Antibody Fv mutations against a bacterial winged helix-turn-helix transcriptional regulator

A proline in a surface loop, contacted by both antibody chains, marks the site on this target, a bacterial winged helix-turn-helix transcriptional regulator. Every statement about structure or binding here comes from computational prediction, not measurement.

Target sequence: MNAALDTTLSALADPTRRAILAHLARGEATVNQLTAPLPISQPAVSRHLKVLEGAGLITRRVDGAHRPCRLAPGALDELDGYLAMLRKGLERSYQRLDALLARMPAASATPSAPSIAAPPDRGGRGLTSPRTRNRTRNRPTRKAPP

Starting design: VH: EVQLVESGGGLVQPGKSLKLSCEASGFTFSDNDMHWVRQAPGRGLESVAYIDDEGNEAKYADAVKGRFTVSRDNAKNLLFLQMNILKSEDTAMYYCARVRHTLDYWGQGTMVTVSS VL: DIQMTQSPSSLPASLGDRVTINCQASQDIFSFFNWYQQKPGKAPKLLIYYNNNLADGVPSRFSGSGSGRDSSFTISSLESEDIGSYYCQQFYNQKATFGPGTKLEIK

Computed backbone of the complex, before any changes:
Amino acid sequence: MNAALDTTLSALADPTRRAILAHLARGEATVNQLTAPLPISQPAVSRHLKVLEGAGLITRRVDGAHRPCRLAPGALDELDGYLAMLRKGLERSYQRLDALLARMPAASATPSAPSIAAPPDRGGRGLTSPRTRNRTRNRPTRKAPP
Amino acid sequence: EVQLVESGGGLVQPGKSLKLSCEASGFTFSDNDMHWVRQAPGRGLESVAYIDDEGNEAKYADAVKGRFTVSRDNAKNLLFLQMNILKSEDTAMYYCARVRHTLDYWGQGTMVTVSS
Amino acid sequence: DIQMTQSPSSLPASLGDRVTINCQASQDIFSFFNWYQQKPGKAPKLLIYYNNNLADGVPSRFSGSGSGRDSSFTISSLESEDIGSYYCQQFYNQKATFGPGTKLEIK
Repeated sequence: MNAALDTTLSALADPTRRAILAHLARGEATVNQLTAPLPISQPAVSRHLKVLEGAGLITRRVDGAHRPCRLAPGALDELDGYLAMLRKGLERSYQRLDALLARMPAASATPSAPSIAAPPDRGGRGLTSPRTRNRTRNRPTRKAPP
Repeated sequence: EVQLVESGGGLVQPGKSLKLSCEASGFTFSDNDMHWVRQAPGRGLESVAYIDDEGNEAKYADAVKGRFTVSRDNAKNLLFLQMNILKSEDTAMYYCARVRHTLDYWGQGTMVTVSS
Repeated sequence: DIQMTQSPSSLPASLGDRVTINCQASQDIFSFFNWYQQKPGKAPKLLIYYNNNLADGVPSRFSGSGSGRDSSFTISSLESEDIGSYYCQQFYNQKATFGPGTKLEIK
């Protein structure tokens, strides 16, 4: 894993930094505008912005006395590539399972009726119904770790 | 384990003063901004005061400005609320709460009753 | 000044129901909505922060959303332990503003 991907993942591993990015997804904003809806002080927000800028996730410009922040173009390209690689691996695993199930002898494949359904014949249920897919996963912070 | 323990509540006459304390343990107190939030009996939650992690900046609800002062002692893991010129409408359960992304942990509260 | 409303103010529901509580702020200042549960005689407990993040130790049947001035909080299948009052909240310049609350009851 290269250093750029590590930096991106580390920057994204903080809920406050993700909240800042969500704000910037709606349009550029100054530090004061980013601070207003957050429960922390402007110096603390500024420290988060330095982390985001160092990770290449935001850029700033000078506009007179103002320094508005915005999402950096192409900031997520390496992360997208990494996630695409993981998705391909999962797809191959499902294809291998499908191939194994297709070779099962019909006479002994299922001792019971529940037909085939067996392979997680998946797809359907595993991915949500609305077409706006892609952010298909649920919240990963499961309930209470022990 | 994270703990916040409020103390110093009680029955007090209008116009008098009272000082609440909140003792923190189980986390690095000096890394966290803190809030005081109150709840009158049978009513909803109302913000009272905010103080930043270093104790350099404080903010107050309009109803308490000029009468209440929030402070902290980071060496002793203590948060304070000095309440002066108490009024009957200040009667409430007073909670301290820490900031981690939002108010993620609250103490059990200390009851302040202002009555003649 | 940001004012917040919640609806409904009181919500009787049956075990297993899907329950939704709504919250609206008077202005859109890129608000992030947080949700708290308070059981009688107890301190508030954080459930949801920044619109849709589940707090540690909170069951997955709880969820939240937020967009603009609006937020909703959902319990997918009501359990008896979910009885209590629910508050939405947001920050503006370090001031916390709470909604008036919704009392959830078993009918």

Binder residues carry H: or L: for the heavy or light chain, and target residues have no prefix. Numbering is sequential along each chain, not by an antibody scheme. The proline is Pro39, in the loop from Pro37 to Ser41, and neighboring helices contribute Pro15, Thr16, Ala19, His23, Arg26 and Ala36. Each trial is built on and compared with the working design, the best so far.

Trial 1. H:p.Asp53Glu lengthens a CDR-H2 acid that has no stable contact with the target. The rank is essentially unchanged, and the mutation is set aside. The pose shifts and H:Glu53 forms a salt bridge with Arg47, which brings no evident advantage.

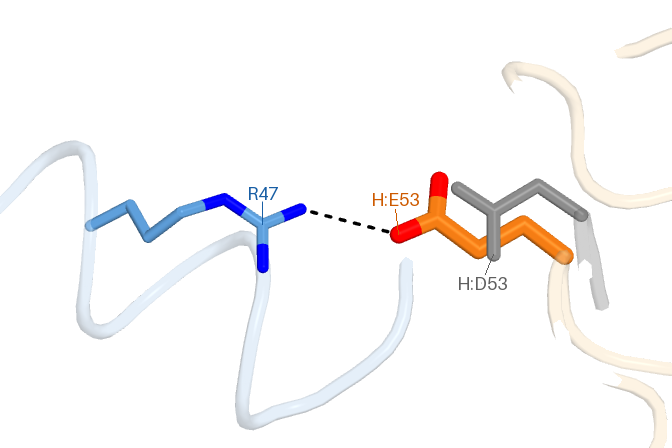
H:p.Asp53Glu beside Arg47, with the old side chain gray, the new one orange and the target blue. Each close-up shows one of several predicted models, with close polar atoms joined by dashes; a bond that most other predictions lack is treated as absent in the text.

Trial 2. H:p.Asn32Tyr puts an aromatic ring in CDR-H1, where the asparagine makes no lasting target contact. The variant ranks about level and is not kept. In a shifted pose, the tyrosine only grazes Arg139, while L:Tyr50 gains contact with Pro39.

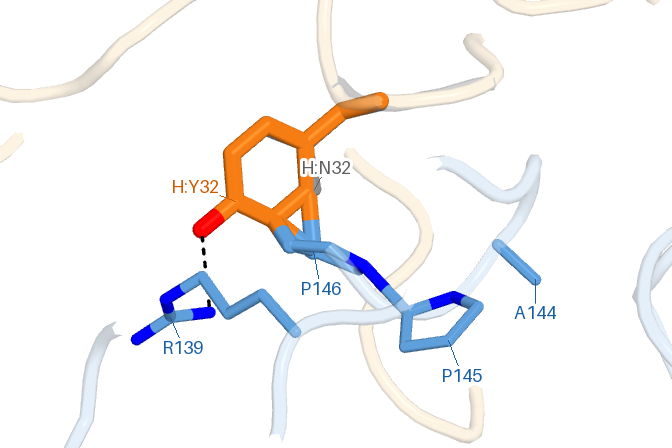
H:p.Asn32Tyr near Arg139 and Ala144 to Pro146, with the old binder overlaid on the new pose.

Trial 3. L:p.Phe91His replaces the CDR-L3 ring that rests against Pro39. The calculation strongly disfavors it, so phenylalanine stays. No reliable pose emerges. Aromatic faces pair well with proline rings, and the smaller, more polar imidazole is probably a poor substitute here.

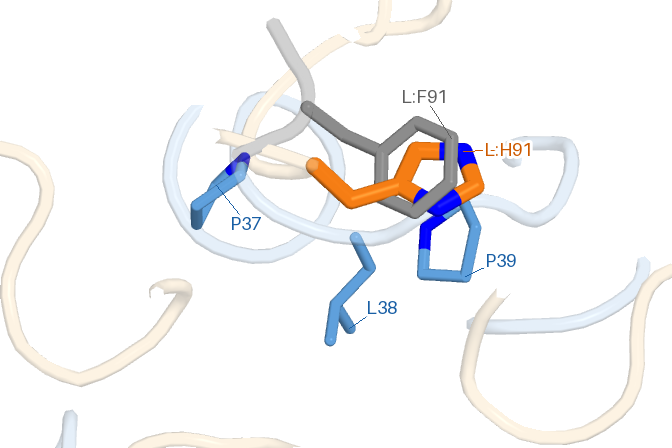
L:p.Phe91His overlaid on the earlier pose, with Pro37, Leu38 and Pro39.

Trial 4. L:p.Tyr49Phe, L:p.Tyr50Trp and L:p.Phe91Tyr exchange three aromatics. Framework residue L:Tyr49 touches Pro15, and L:Phe91 touches Pro39. In CDR-L2, L:Tyr50 covers Pro15, Thr16, Ala19 and Leu38 and hydrogen-bonds to Thr16. The combination ranks far lower and is dropped. The model cannot place it with confidence. Added bulk at L:50 or L:91 may crowd the site, but no single mutation can be blamed.

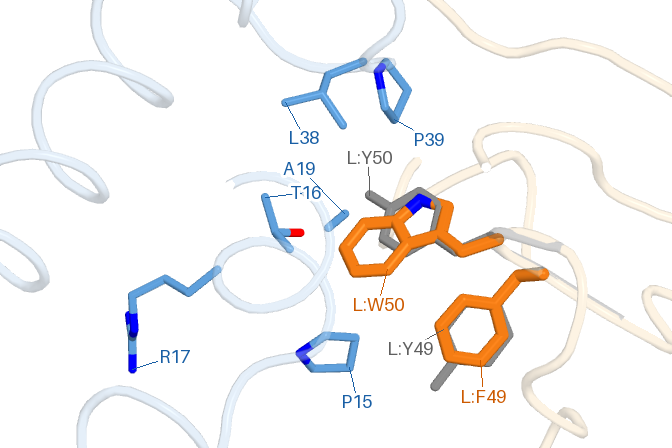
L:p.Tyr50Trp and L:p.Tyr49Phe overlaid on the earlier pose, near Pro15, Thr16, Ala19 and Leu38.

Trial 5. L:p.Asp28Tyr changes the CDR-L1 aspartate that forms a salt bridge with Arg26. By the model, this variant is much less likely to bind, and aspartate is retained. There is no dependable pose to inspect. Neutral tyrosine cannot balance the arginine's charge, which suggests that the ion pair helps anchor the light chain.

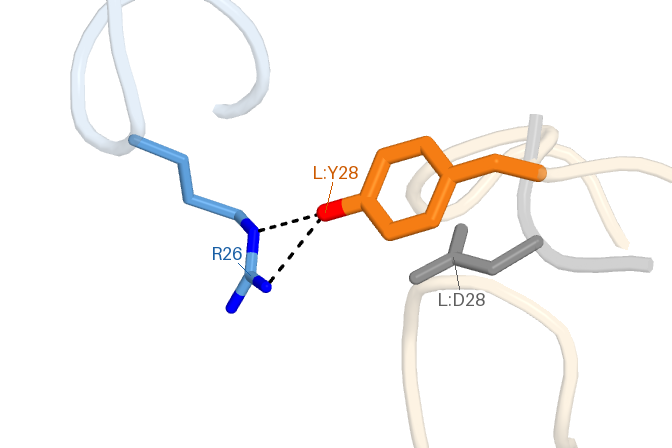
L:p.Asp28Tyr with Arg26.

Trial 6. L:p.Phe91Ser substitutes a small polar side chain for the ring lying on Pro39. It ranks far lower and is discarded. As with histidine, the placement is uncertain. Both results point to a need for a broad nonpolar surface against this proline.

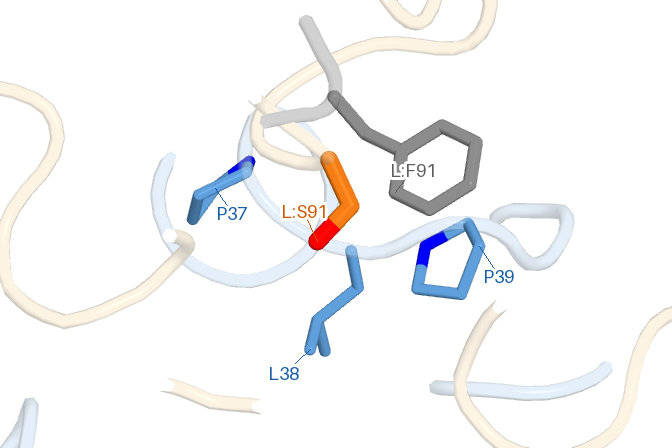
L:p.Phe91Ser overlaid on the earlier pose, beside Pro37, Leu38 and Pro39.

Trial 7. H:p.Asn32Tyr returns, together with H:p.Ala58Ile in CDR-H2 and L:p.Ser31Gly in CDR-L1. Neither heavy-chain residue has a steady target contact, and L:Ser31 only brushes Pro37. The calculation favors the set, which becomes the working design. The pose shifts, yet the heavy-chain positions still make no steady contact and the glycine still just brushes Pro37. The contacts do not explain the gain. H:p.Asn32Tyr was neutral alone, so the benefit presumably involves at least one of the other mutations.

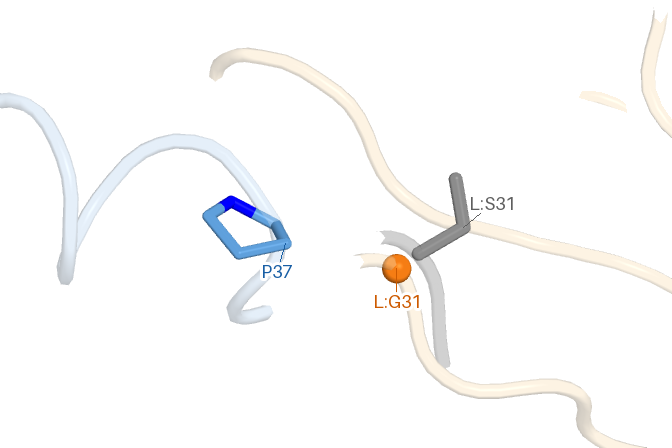
L:p.Ser31Gly with Pro37.

Trial 8. H:p.Thr102Asn, L:p.Phe30Val and L:p.Tyr50Phe come together. H:Thr102 in CDR-H3 grazes Pro39, and L:Phe30 in CDR-L1 lies against His23 and Arg26. L:Tyr50 now meets Pro15 and Ala19 and hydrogen-bonds to Thr16. The calculation shows no clear preference, so the working design stands. Asparagine and valine preserve their predecessors' contacts, and L:Phe50 covers Pro15, Thr16, Ala19 and Leu38 without the hydrogen bond. In this combination, the ring at L:50 seems sufficient without its hydroxyl.

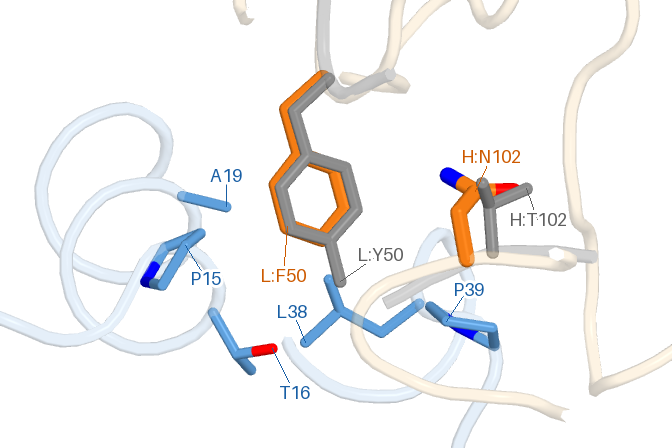
L:p.Tyr50Phe and H:p.Thr102Asn with Pro15, Thr16, Ala19, Leu38 and Pro39.

Trial 9. L:p.Ile29Met swaps a branched CDR-L1 residue, in marginal contact with Pro37, for a longer, flexible one. The variant ranks higher and is carried forward. The pose moves, but methionine touches Pro37 just as lightly. The effect may be indirect, through the way CDR-L1 sits.

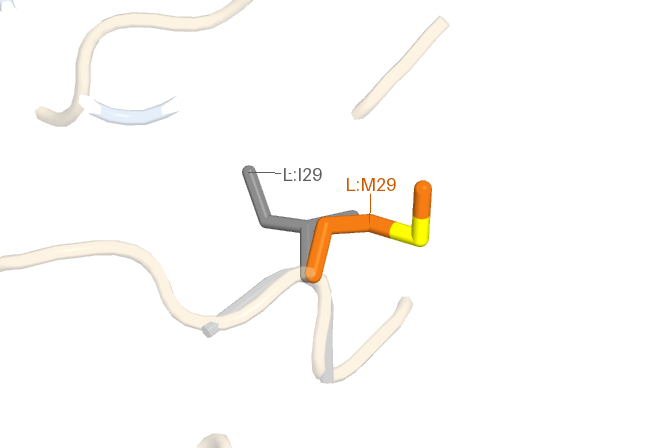
L:p.Ile29Met, with no target residue near enough to draw.

Trial 10. H:p.Val99Ile adds one carbon to the CDR-H3 side chain resting on Pro39. The rank holds about steady, and valine stays. Isoleucine meets the same proline in a shifted pose, so the extra bulk appears tolerated but unrewarded.

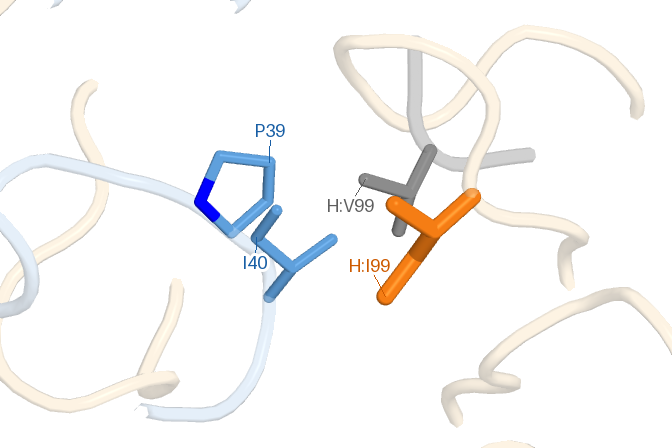
H:p.Val99Ile with Pro39 and Ile40.

Trial 11. H:p.Thr102Ala trims the threonine that skims Pro39. The model makes this variant more likely to bind, and it becomes the working design. Alanine has no stable target contact, and the pose shifts. A smaller residue may let its neighbors settle around the target loop, consistent with the lack of gain from the set containing asparagine in trial 8.

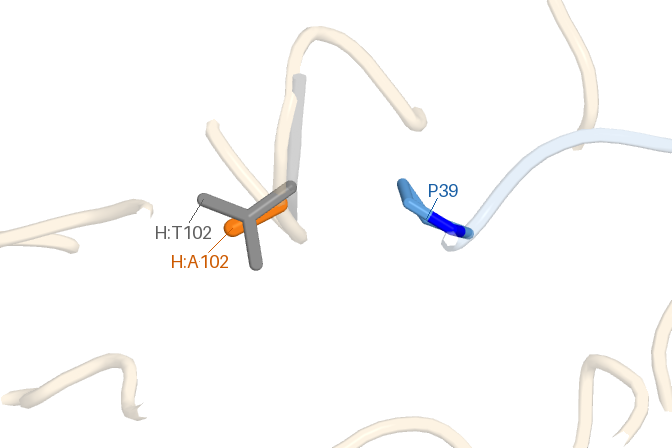
H:p.Thr102Ala with Pro39.

Trial 12. L:p.Met29Ile restores the original residue where methionine lightly touches Pro37. The reversal ranks lower, so methionine remains. Isoleucine makes the same faint contact, but nearby L:Phe32 loses its packing against Leu38. This supports the idea that methionine helps position other CDR-L1 residues.

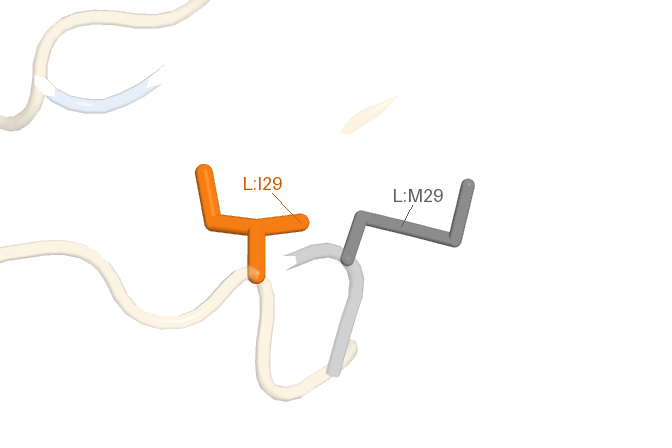
L:p.Met29Ile, with no target residue within drawing range.

Trial 13. L:p.Tyr49Trp, L:p.Tyr50Trp and L:p.Gln94Leu alter three contact residues. L:Tyr49 touches Pro15, while L:Tyr50 spans Pro15, Thr16, Ala19, Leu38 and Pro39 and hydrogen-bonds to Thr16. In CDR-L3, L:Gln94 rests on Ile40 and hydrogen-bonds to its backbone. The set is disfavored by the calculation and left behind. The tryptophans keep the same packing partners and leucine meets Ile40 and Ser41, but both hydrogen bonds disappear. Since the Thr16 bond was dispensable in trial 8, tryptophan bulk or the lost Ile40 bond is the likelier cause, though neither is isolated.

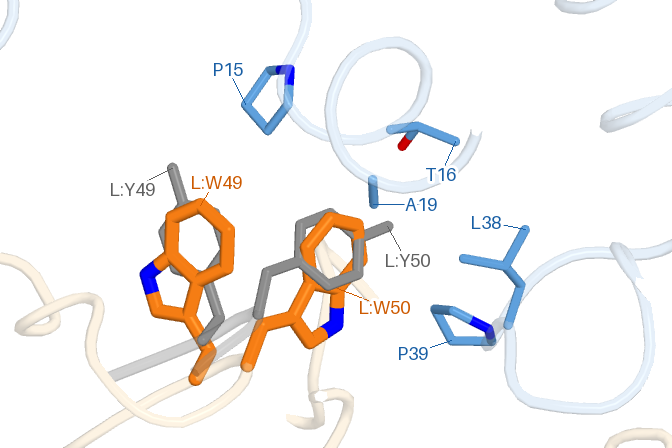
L:p.Tyr50Trp and L:p.Tyr49Trp with Pro15, Thr16, Ala19, Leu38 and Pro39.

Trial 14. H:p.Asp33Gln, L:p.Phe30Pro and L:p.Phe32Leu change the first CDR of each chain. H:Asp33 skims Pro39, Ile40 and Ser41, L:Phe30 contacts His23 and Arg26, and L:Phe32 lies against Ala19, Pro37 and Leu38. This variant ranks lower and is not adopted. Glutamine packs against Ile40, and H:Asp53 gains a salt bridge with Arg47. However, L:Pro30 loses Arg26, L:Leu32 loses Pro37, and the bridge between L:Asp28 and Arg26 breaks. The light-chain losses plausibly outweigh the gains, in line with trials 1 and 5.

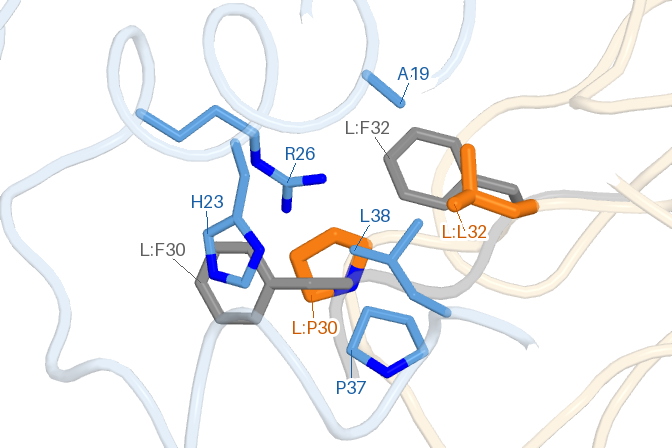
L:p.Phe32Leu and L:p.Phe30Pro with Ala19, His23, Arg26, Pro37 and Leu38.

Trial 15. H:p.His101Leu replaces a CDR-H3 contact with Pro15. Alongside it, L:p.Phe30Tyr and L:p.Phe32Tyr add hydroxyls to the ring on His23 and Arg26 and the ring on Ala19, Pro37 and Leu38. The result is less likely to bind, by the model, and the working design is unchanged. All three positions keep their partners in a shifted pose, and L:Tyr32 adds a hydrogen bond to the Ala19 backbone. These contacts leave the decline unexplained.

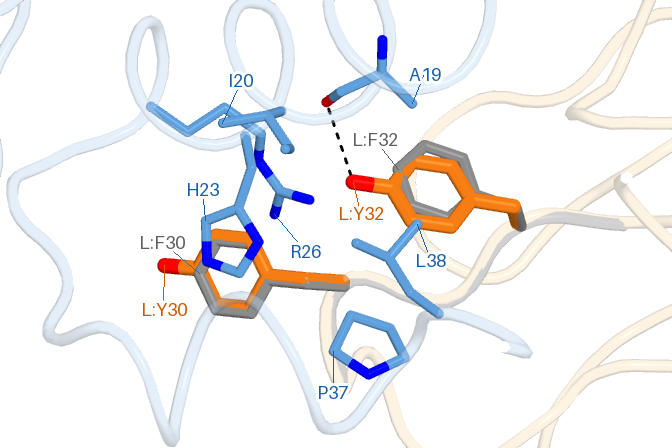
L:p.Phe32Tyr and L:p.Phe30Tyr near Ala19, His23, Arg26 and Leu38, with the old binder overlaid on the new pose.

Trial 16. L:p.Tyr49His shrinks the framework ring that sits against Pro15. It ranks about the same, and tyrosine is kept. The pose shifts and histidine scarcely reaches Pro15, suggesting that close packing from this position is not essential.

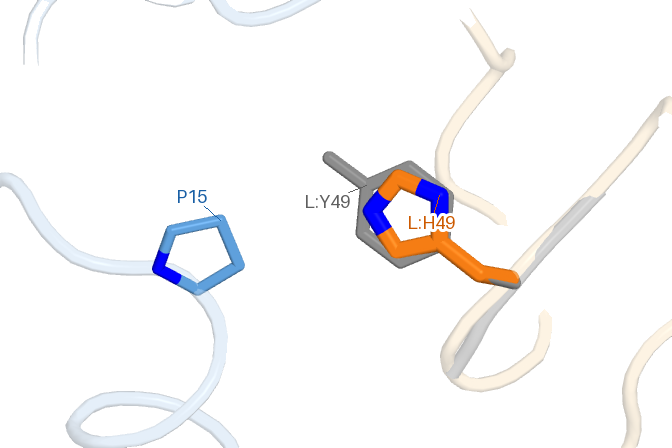
L:p.Tyr49His beside Pro15, with the old binder overlaid on the new pose.

The best design overall comes from trial 11 and carries H:p.Asn32Tyr, H:p.Ala58Ile, H:p.Thr102Ala, L:p.Ile29Met and L:p.Ser31Gly. It ranks far higher than the start, and its interface is predicted with confidence.

Final design: VH: EVQLVESGGGLVQPGKSLKLSCEASGFTFSDYDMHWVRQAPGRGLESVAYIDDEGNEIKYADAVKGRFTVSRDNAKNLLFLQMNILKSEDTAMYYCARVRHALDYWGQGTMVTVSS VL: DIQMTQSPSSLPASLGDRVTINCQASQDMFGFFNWYQQKPGKAPKLLIYYNNNLADGVPSRFSGSGSGRDSSFTISSLESEDIGSYYCQQFYNQKATFGPGTKLEIK

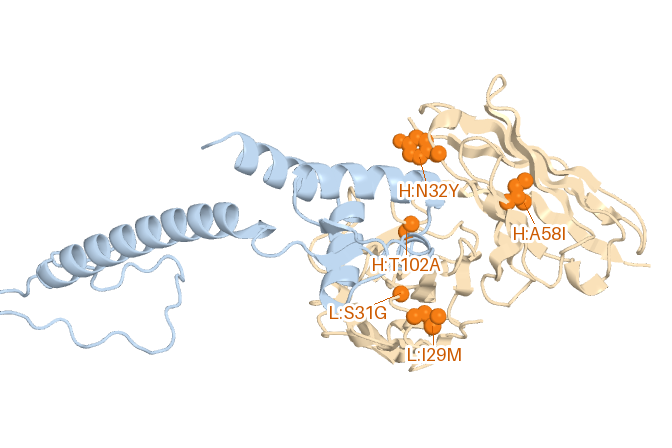
The final complex, with the target pale blue, the binder pale orange and side chains that differ from the start as orange spheres.

The predictions favor a binder that meets Pro39 with phenylalanine at L:91 and valine or isoleucine at H:99, and that pairs Arg26 with an acid at L:28. Rings at L:32 and L:50 cover Ala19 and Leu38, while H:His101 and L:Tyr49 meet Pro15. A nonpolar residue at L:30 lies against His23 and Arg26, and L:Tyr92 rests on Ala36. Hydrogen bonds hold the target backbone at Ala36, Ile40 and Ser41, through the L:Asn93 backbone, L:Gln94 and H:Tyr50 respectively.

The computed gains come from positions with little or no direct contact: methionine at L:29, alanine at H:102 and the trial 7 set. The predictions argue against smaller polar residues at L:91 and against losing the Arg26 salt bridge. More tentatively, because it was only tried with other mutations, they also argue against tryptophan at L:50.